Side-chain changes in a nanobody against an archaeal UPF0235 protein

A valine on the last helix of the archaeal UPF0235 protein DWC01_06630 offers a hydrophobic foothold among charged neighbours. This protein is the target, and the binder is a 117-residue nanobody. All structures and changes in binding described here are predicted by computation, not measured.

Target sequence: MDLGRCLTSTLDGAVVLDVEVQPGSTRQGVTGYNKWRSRLCVAVRVEAKQGQANQALVHVLAAQFGIKVAQIEVSTGHRSKQKSLRITASTHTELLERMRVLVEAVQ

Starting nanobody: QLQLVESGGGLVQAGGSLRLSCTASGSPTLMGWFRQGPGKEREFVAVITRSGRTTYYVDSVKGRFTISRDNAKNTLYLQMNSLKSEDTAVYYCAALDLDSLDSFWYWGKGTRVTVSS

Folding the sequences together gives this model.
């Protein structure tokens, strides 16, 4: 299972993270990895209404990765469960290792 | 609410060693250490999973610091070797319980580490 497939380095030094979001969940945070879609699985409590899921997603991932909210934003898929986030706070390697910790913790 | 109590901070000479401890009121899925140096923002230091199989360290402490936990005692440790003046900070125990409904880090009050030259 290759977690690196959900991470793409950009030429301007950011990293793009591909996620699959489950809104309306009793859980909040990283829940696993979808190897078929190459996406980090993330749950949020808010329903998928009025952009609330995007804000919850950003806050949850910022908290779990230990970065600031201003350093992470939804870049594509604003109205889709399959989203991409642009992250400027960390290197590809740092994010990959933090994801390994989070995915292992939920298994 | 999960409670975290740190201990083991103090004054130590550069090149010395110090061991921090943190007792938790439960067994969270993720525990770690953050630190805040004088005039700096709080930064990540190290994290360990409940199983102890997966750890991560910020590059500046790799090879010098070792994180571990004793789940029987609900206690987290940070062994700090080869200390440098730039390691001077308040060290915070932190926990994230991915089994709970909450998704944010719980923080201890911190323990001060001062490394003198």
């Amino acid at each position: 299972m290759d977690l690196g497939r959900c991470l793409t380095s950009t030429l301007d030094g950011a990293v793009v993270l591909d996620v699959e979001v489950q809104p309306g969940s009793t859980r909040q945070g990283v829940t696993g990895y979808n190897k078929w879609r190459s996406r980090l699985c993330v749950a949020v409590r808010v329903e998928a209404k009025q952009g609330q899921a995007n804000q919850a997603l950003v806050h949850v991932l910022a908290a779990q990765f230990g970065i600031k909210v201003a350093q992470i934003e939804v870049s594509t898929g604003h109205r889709s469960k399959q989203k991409s986030l642009r992250i400027t706070a960390s290197t590809h390697t740092e994010l990959l290792e933090r994801m390994r910790v989070l995915v292992e913790a939920v298994q | 609410q999960l409670q975290l109590v740190e201990s083991g901070g103090g004054l130590v000479q550069a090149g010395g060693s110090l061991r921090l401890s943190c007792t938790a009121s439960g067994s969270p899925t993720l525990m770690g250490w953050f630190r805040q140096g004088p005039g700096k923002e709080r930064e990540f230091v190290a994290v360990i999973t409940r199983s102890g199989r997966t750890t991560y360290y910020v590059d500046s402490v790799k090879g010098r610091f070792t994180i571990s936990r004793d789940n029987a005692k609900n206690t987290l440790y940070l062994q700090m070797n080869s200390l440098k003046s730039e390691d001077t900070a308040v060290y915070y125990c932190a926990a994230l319980d991915l089994d709970s409904l909450d998704s944010f880090w719980y923080w201890g009050k911190g323990t001060r580490v001062t490394v003198s030259s």

Numbering runs sequentially along each chain and follows no antibody scheme. The valine is target Val101, initially surrounded by binder Leu30, Val47, Thr49 and Thr54. Nearby, target Glu104 accepts hydrogen bonds from binder Thr49 and Ser51 and pairs with binder Arg53. Each mutant is made from, and compared with, the working design, meaning the best nanobody so far.

1. Binding to the target under L98M is predicted to improve. Binder Leu98 lies against target Ala105 and Val106. Methionine gives up Ala105 but keeps Val106 and a backbone hydrogen bond to target Arg27, while reaching target Val30, Gln64 and Leu102. Its longer, flexible chain probably fits this largely nonpolar patch more fully. Elsewhere, binder Lys62 gains a salt bridge with target Glu97. L98M is carried forward.

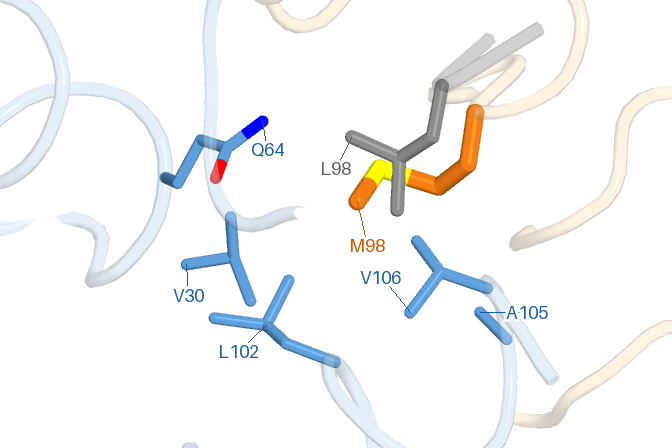
L98M beside target Val30, Gln64, Leu102, Ala105 and Val106, with the old side chain gray, the new one orange and target residues blue. The close-ups each come from a single predicted structure, whose polar contacts are dashed; the description keeps to bonds found in a majority of the models.

2. As long as L96Q is included, the binder is expected to fall far short of the working design. Binder Leu96 rests against target Gln64, whereas the glutamine mutant cannot be placed reliably on the target. The two side chains are similar in size, which suggests that the polar amide is the difficulty. Leu96 stays.

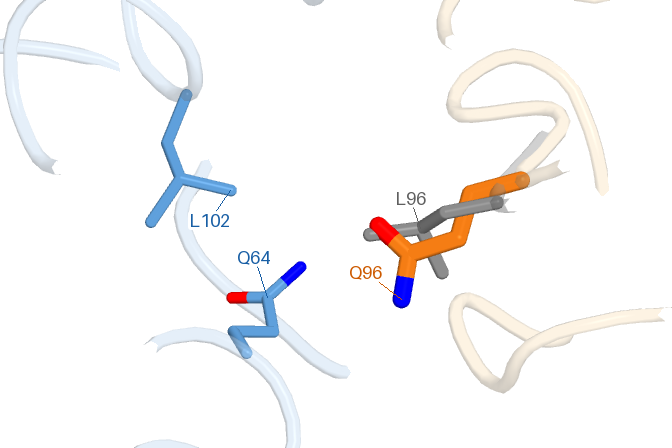
L96Q with target Gln64 and Leu102.

3. Predicted binding after S103Y+F104L is reduced. Binder Tyr103 keeps the serine's contact with target Gln28 and adds packing and a hydrogen bond with target Arg27. Binder Leu104, however, loses the phenylalanine's contact with target Ala63. Either the added bulk or the lost contact could be responsible, and neither change is kept.

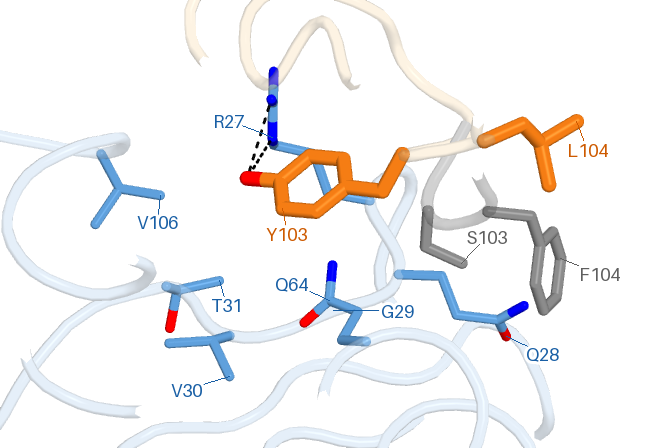
S103Y+F104L with target Arg27 through Thr31, Gln64 and Val106.

4. Adding L96F to the binder should, by prediction, make binding weaker. Leucine's contact with target Gln64 gives way to an uncertain binding arrangement. Phenylalanine is also hydrophobic, so this position appears to depend on size or shape as well as nonpolar character. The change is dropped.

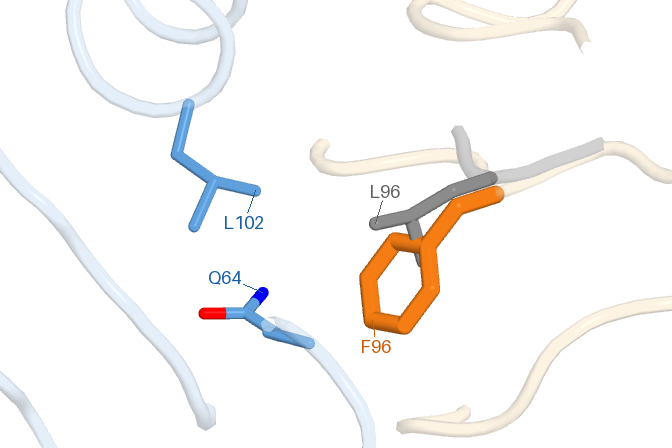
L96F with target Gln64 and Leu102.

5. For T29W, the prediction is weakened binding relative to the working design. Binder Thr29 only grazes target Ala105. A large ring might seem able to extend that contact, but the mutant yields no dependable model of the complex, so contacts cannot explain the loss. Thr29 remains.

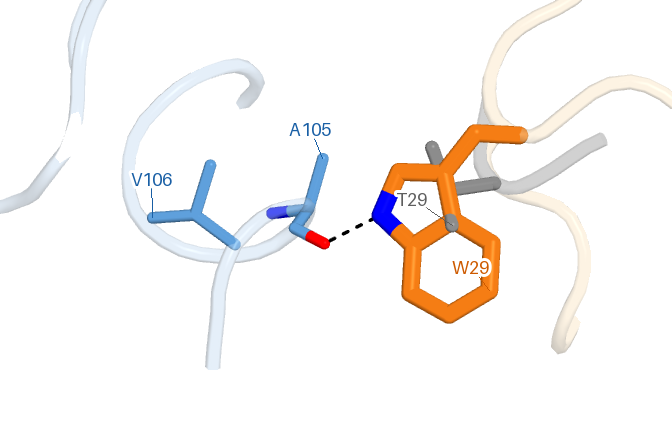
T29W with target Ala105 and Val106.

6. Binding under Y56E+D99Y is computed to improve. Like the tyrosine before it, binder Glu56 lies against target Glu97 and Arg98, and it adds a salt bridge to Arg98 despite the like charge of Glu97. Binder Asp99 has no lasting contact, whereas Tyr99 lies on target Arg27 and Val106 and hydrogen-bonds to the Val106 backbone. Binder Ser103 also gains a hydrogen bond to the target Gln28 backbone, while binder Phe104 leaves target Ala63. Either change could supply the benefit, and both are carried forward.

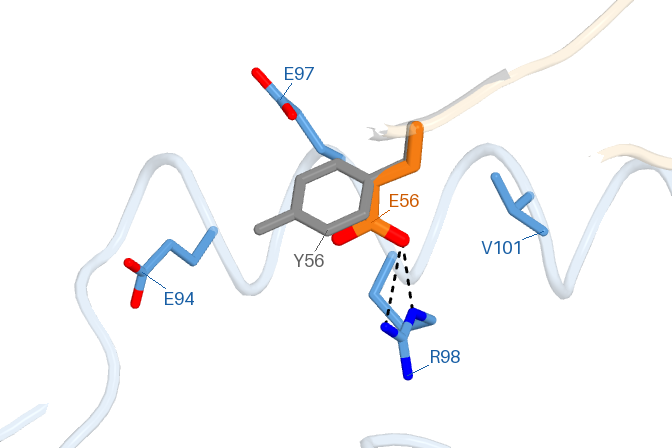
Y56E with target Glu94, Glu97, Arg98 and Val101.

7. With E56Y+Y99F included, the binder is expected to underperform the working design. Binder Tyr56 replaces the salt bridge to target Arg98 with a hydrogen bond. Binder Phe99 still covers target Arg27 and Val106 but, lacking a hydroxyl, loses the bond to the Val106 backbone. Binder Phe44 gains contact with target Phe65 and Gly66, while binder Val47 parts from target Val101. The lost polar interactions are plausible causes, though this pair cannot separate them. Glu56 and Tyr99 stay.

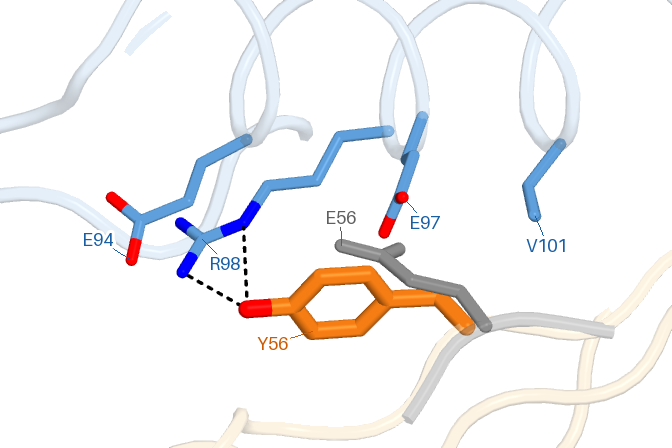
E56Y with target Glu94, Glu97, Arg98 and Val101.

8. Modelled binding after L30W is greatly reduced. Binder Leu30 sits directly on target Val101, and with tryptophan there the nanobody finds no convincing placement. The indole ring is probably too large for the space against the helix. The change is discarded.

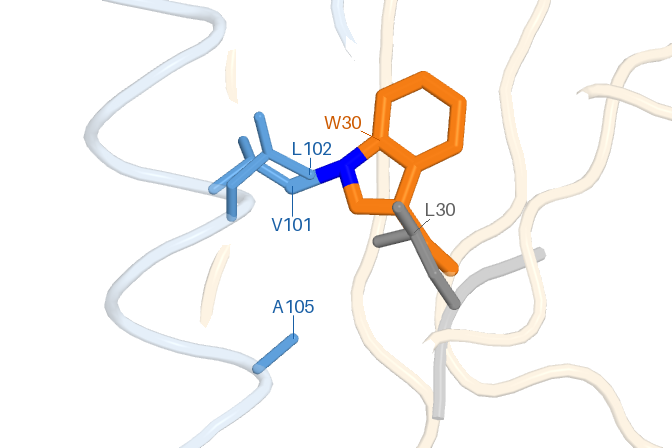
L30W with target Val101, Leu102 and Ala105.

9. Adding R53S+L101Y is predicted to make binding weaker. Binder Ser53 offers target Glu104 a hydrogen bond in place of arginine's salt bridge. Binder Leu101 only brushes target Thr26, Gln28 and Arg45, whereas Tyr101 settles against Arg45. The lost charge pair may outweigh the new packing, although the tyrosine could carry its own cost. Neither change is kept.

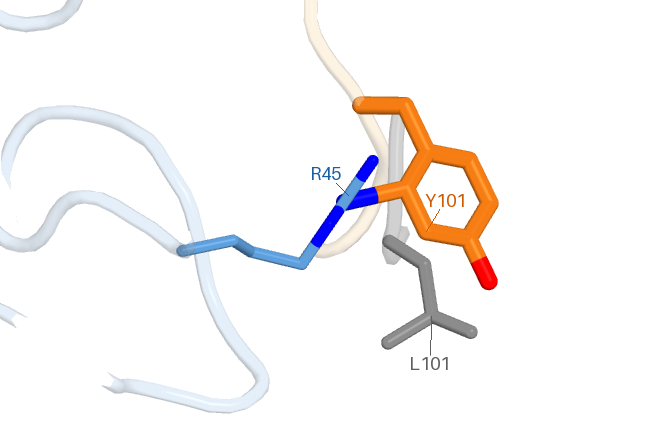
L101Y with target Arg45, the old binder laid onto the new pose.

10. For L30I, the prediction is improved binding relative to the working design. Binder Leu30 touches target Val101, and isoleucine keeps that contact while extending to target Leu102 and Ala105. Binder Phe104 also regains target Ala63. Isoleucine has the same volume as leucine but branches nearer the backbone. Taken with the tryptophan result, this suggests that the helix face rewards a matching shape over added bulk. L30I joins the working design.

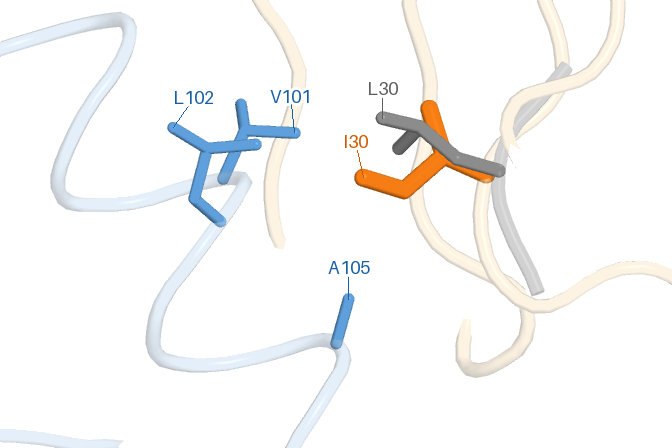
L30I with target Val101, Leu102 and Ala105.

11. Binding under T49Y is predicted to be severely impaired. Binder Thr49 fits against target Val101 and Glu104 and hydrogen-bonds to the glutamate. The tyrosine mutant has no well-defined position on the target. Tyrosine also has a hydroxyl, but carries it beyond a ring that probably cannot fit here. Thr49 stays.

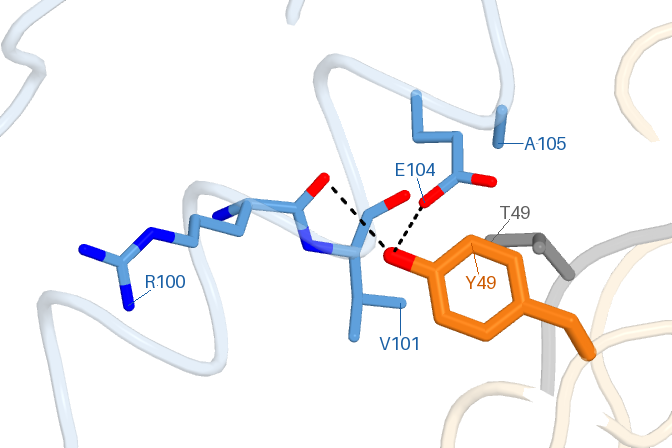
T49Y with target Arg100, Val101, Glu104 and Ala105.

12. As long as it carries L96V+L101K, the binder is expected to trail the working design. The shorter binder Val96 loses leucine's contact with target Gln64. Binder Lys101 keeps a backbone hydrogen bond to target Arg45 and adds packing against it, although both side chains are positive. A cost from valine would agree with the other replacements of Leu96, but lysine may contribute too. Both changes are dropped.

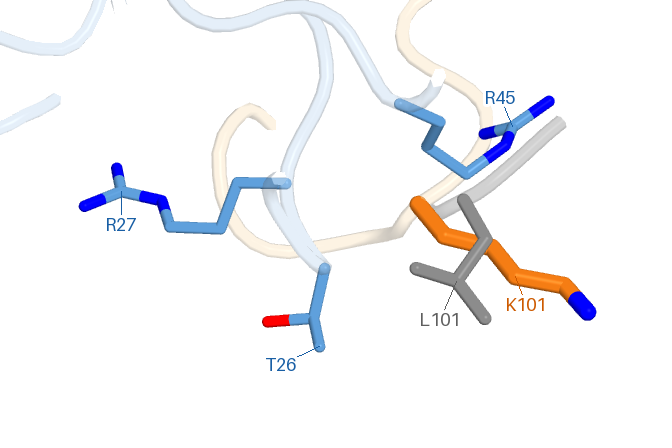
L101K with target Thr26, Arg27 and Arg45.

13. Computed binding after T54A is improved. Binder Thr54 contacts target Arg100, Val101 and Glu104, with backbone and side-chain hydrogen bonds to Glu104. Alanine retains only the packing against Val101 and Glu104. Meanwhile, binder Thr49 gains contact with target Ala105, and binder Arg53 now lies against target Glu104. The smaller side chain may let its neighbours settle closer, repaying the lost hydrogen bonds. T54A is carried forward.

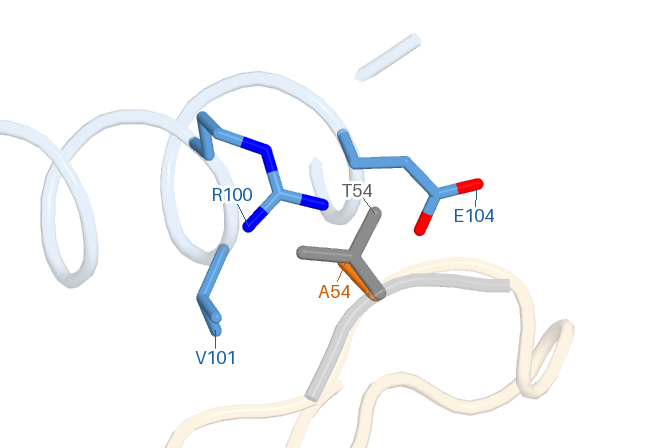
T54A with target Arg100, Val101 and Glu104.

14. Adding T55I should leave predicted binding about the same. Threonine and isoleucine alike only skim target Arg100 and Val101, so the extra hydrophobic surface apparently finds little to cover. The working design keeps Thr55.

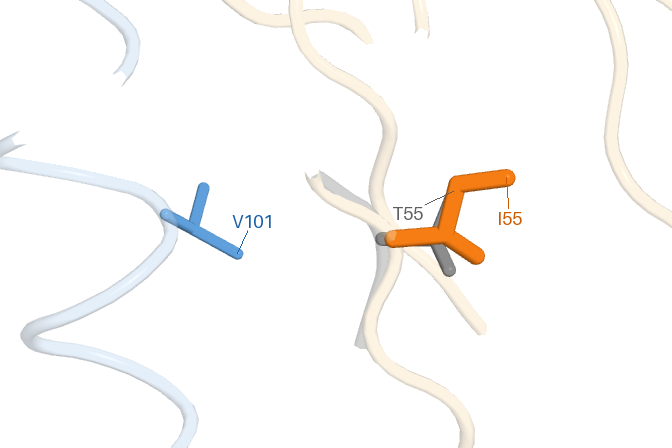
T55I with target Val101.

15. For E56Y+S103A, the prediction is weaker binding than that of the working design. Binder Tyr56 again trades the salt bridge with target Arg98 for a hydrogen bond. Binder Ala103 still touches target Gln28 but loses serine's hydrogen bonds to the Gln28 backbone and to target Gln64. New contacts from binder Phe44 to target Phe65, Gly66 and Arg98 evidently do not compensate. The pair is set aside.

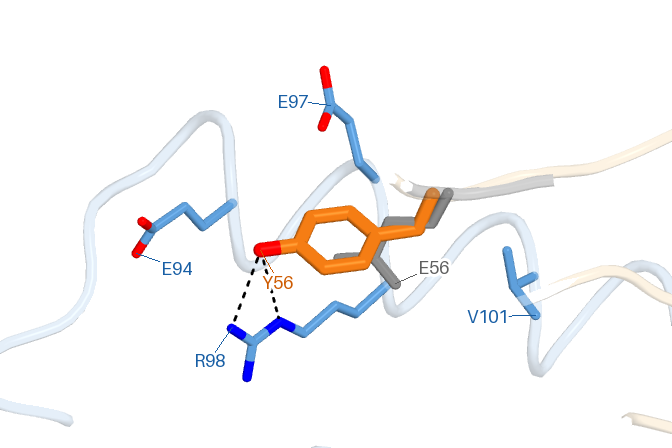
E56Y with target Glu94, Glu97, Arg98 and Val101.

16. Binding under S103A alone is predicted to be roughly preserved. Alanine gives up the serine's hydrogen bonds, keeps contact with target Gln28 and adds target Val60. Those bonds seem either to contribute little or to be offset by the new packing. This points to E56Y as the likely cause of the preceding mutant's loss. The working design keeps Ser103.

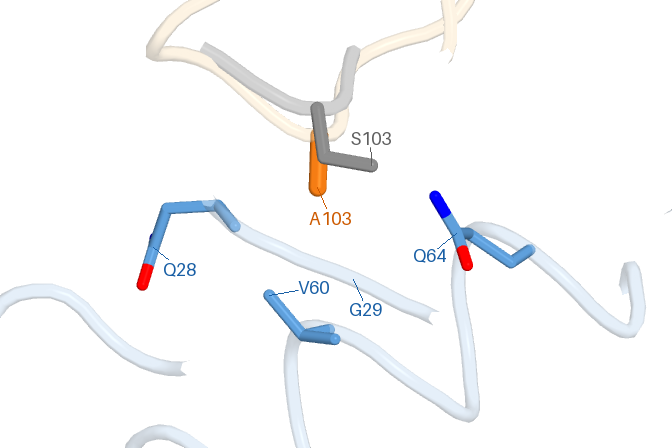
S103A with target Gln28, Gly29, Val60 and Gln64.

17. With W105I included, the binder is expected to underperform the working design by a wide margin. Binder Trp105 hydrogen-bonds to the backbone of target Ala63, whereas isoleucine has no side-chain donor and scarcely reaches that residue. Binder Tyr99 also loses its bond to the target Val106 backbone, and binder Ser103 its packing against target Gln28. The tryptophan may therefore brace the surrounding loop, and it is retained.

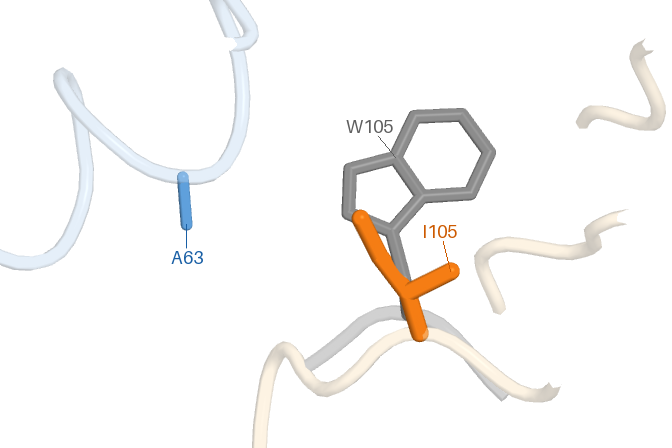
W105I with target Ala63.

The best design overall carries L30I+T54A+Y56E+L98M+D99Y. It is predicted to bind far better than the starting nanobody, and its interface is modelled with confidence.

Final nanobody: QLQLVESGGGLVQAGGSLRLSCTASGSPTIMGWFRQGPGKEREFVAVITRSGRATEYVDSVKGRFTISRDNAKNTLYLQMNSLKSEDTAVYYCAALDMYSLDSFWYWGKGTRVTVSS

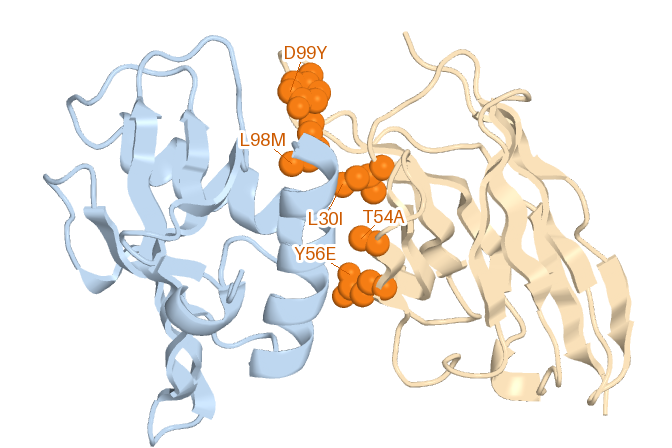
The whole final complex, with the target pale blue, the binder pale orange and the side chains that differ from the start as orange spheres.

The predictions favor compact side chains against the target helix bearing Val101, Leu102 and Ala105. Binder Ile30, Val47, Thr49 and Ala54 cover this face. Around it they favor complementary charges, with binder Glu56 facing target Arg98 and, less certainly, binder Arg53 facing target Glu104. The final model also pairs binder Glu41, Lys62 and Asp102 with target Lys68, Glu97 and Arg45, respectively, though no mutant tests these bridges.

In the binder's long loop, the preferred residues are leucine at 96 against target Gln64, flexible methionine at 98 reaching target Val30 and Leu102, and tryptophan at 105 bonding to the target Ala63 backbone. Tyrosine at binder position 99 appears to suit target Arg27 and Val106, although the evidence comes only from paired changes. Binder positions 55 and 103 tolerate isoleucine and alanine, respectively. The changes to avoid in the binder, by these predictions, are large aromatic rings at 29, 30 and 49, a polar or aromatic replacement for Leu96, a return to tyrosine at 56, and loss of the indole at 105.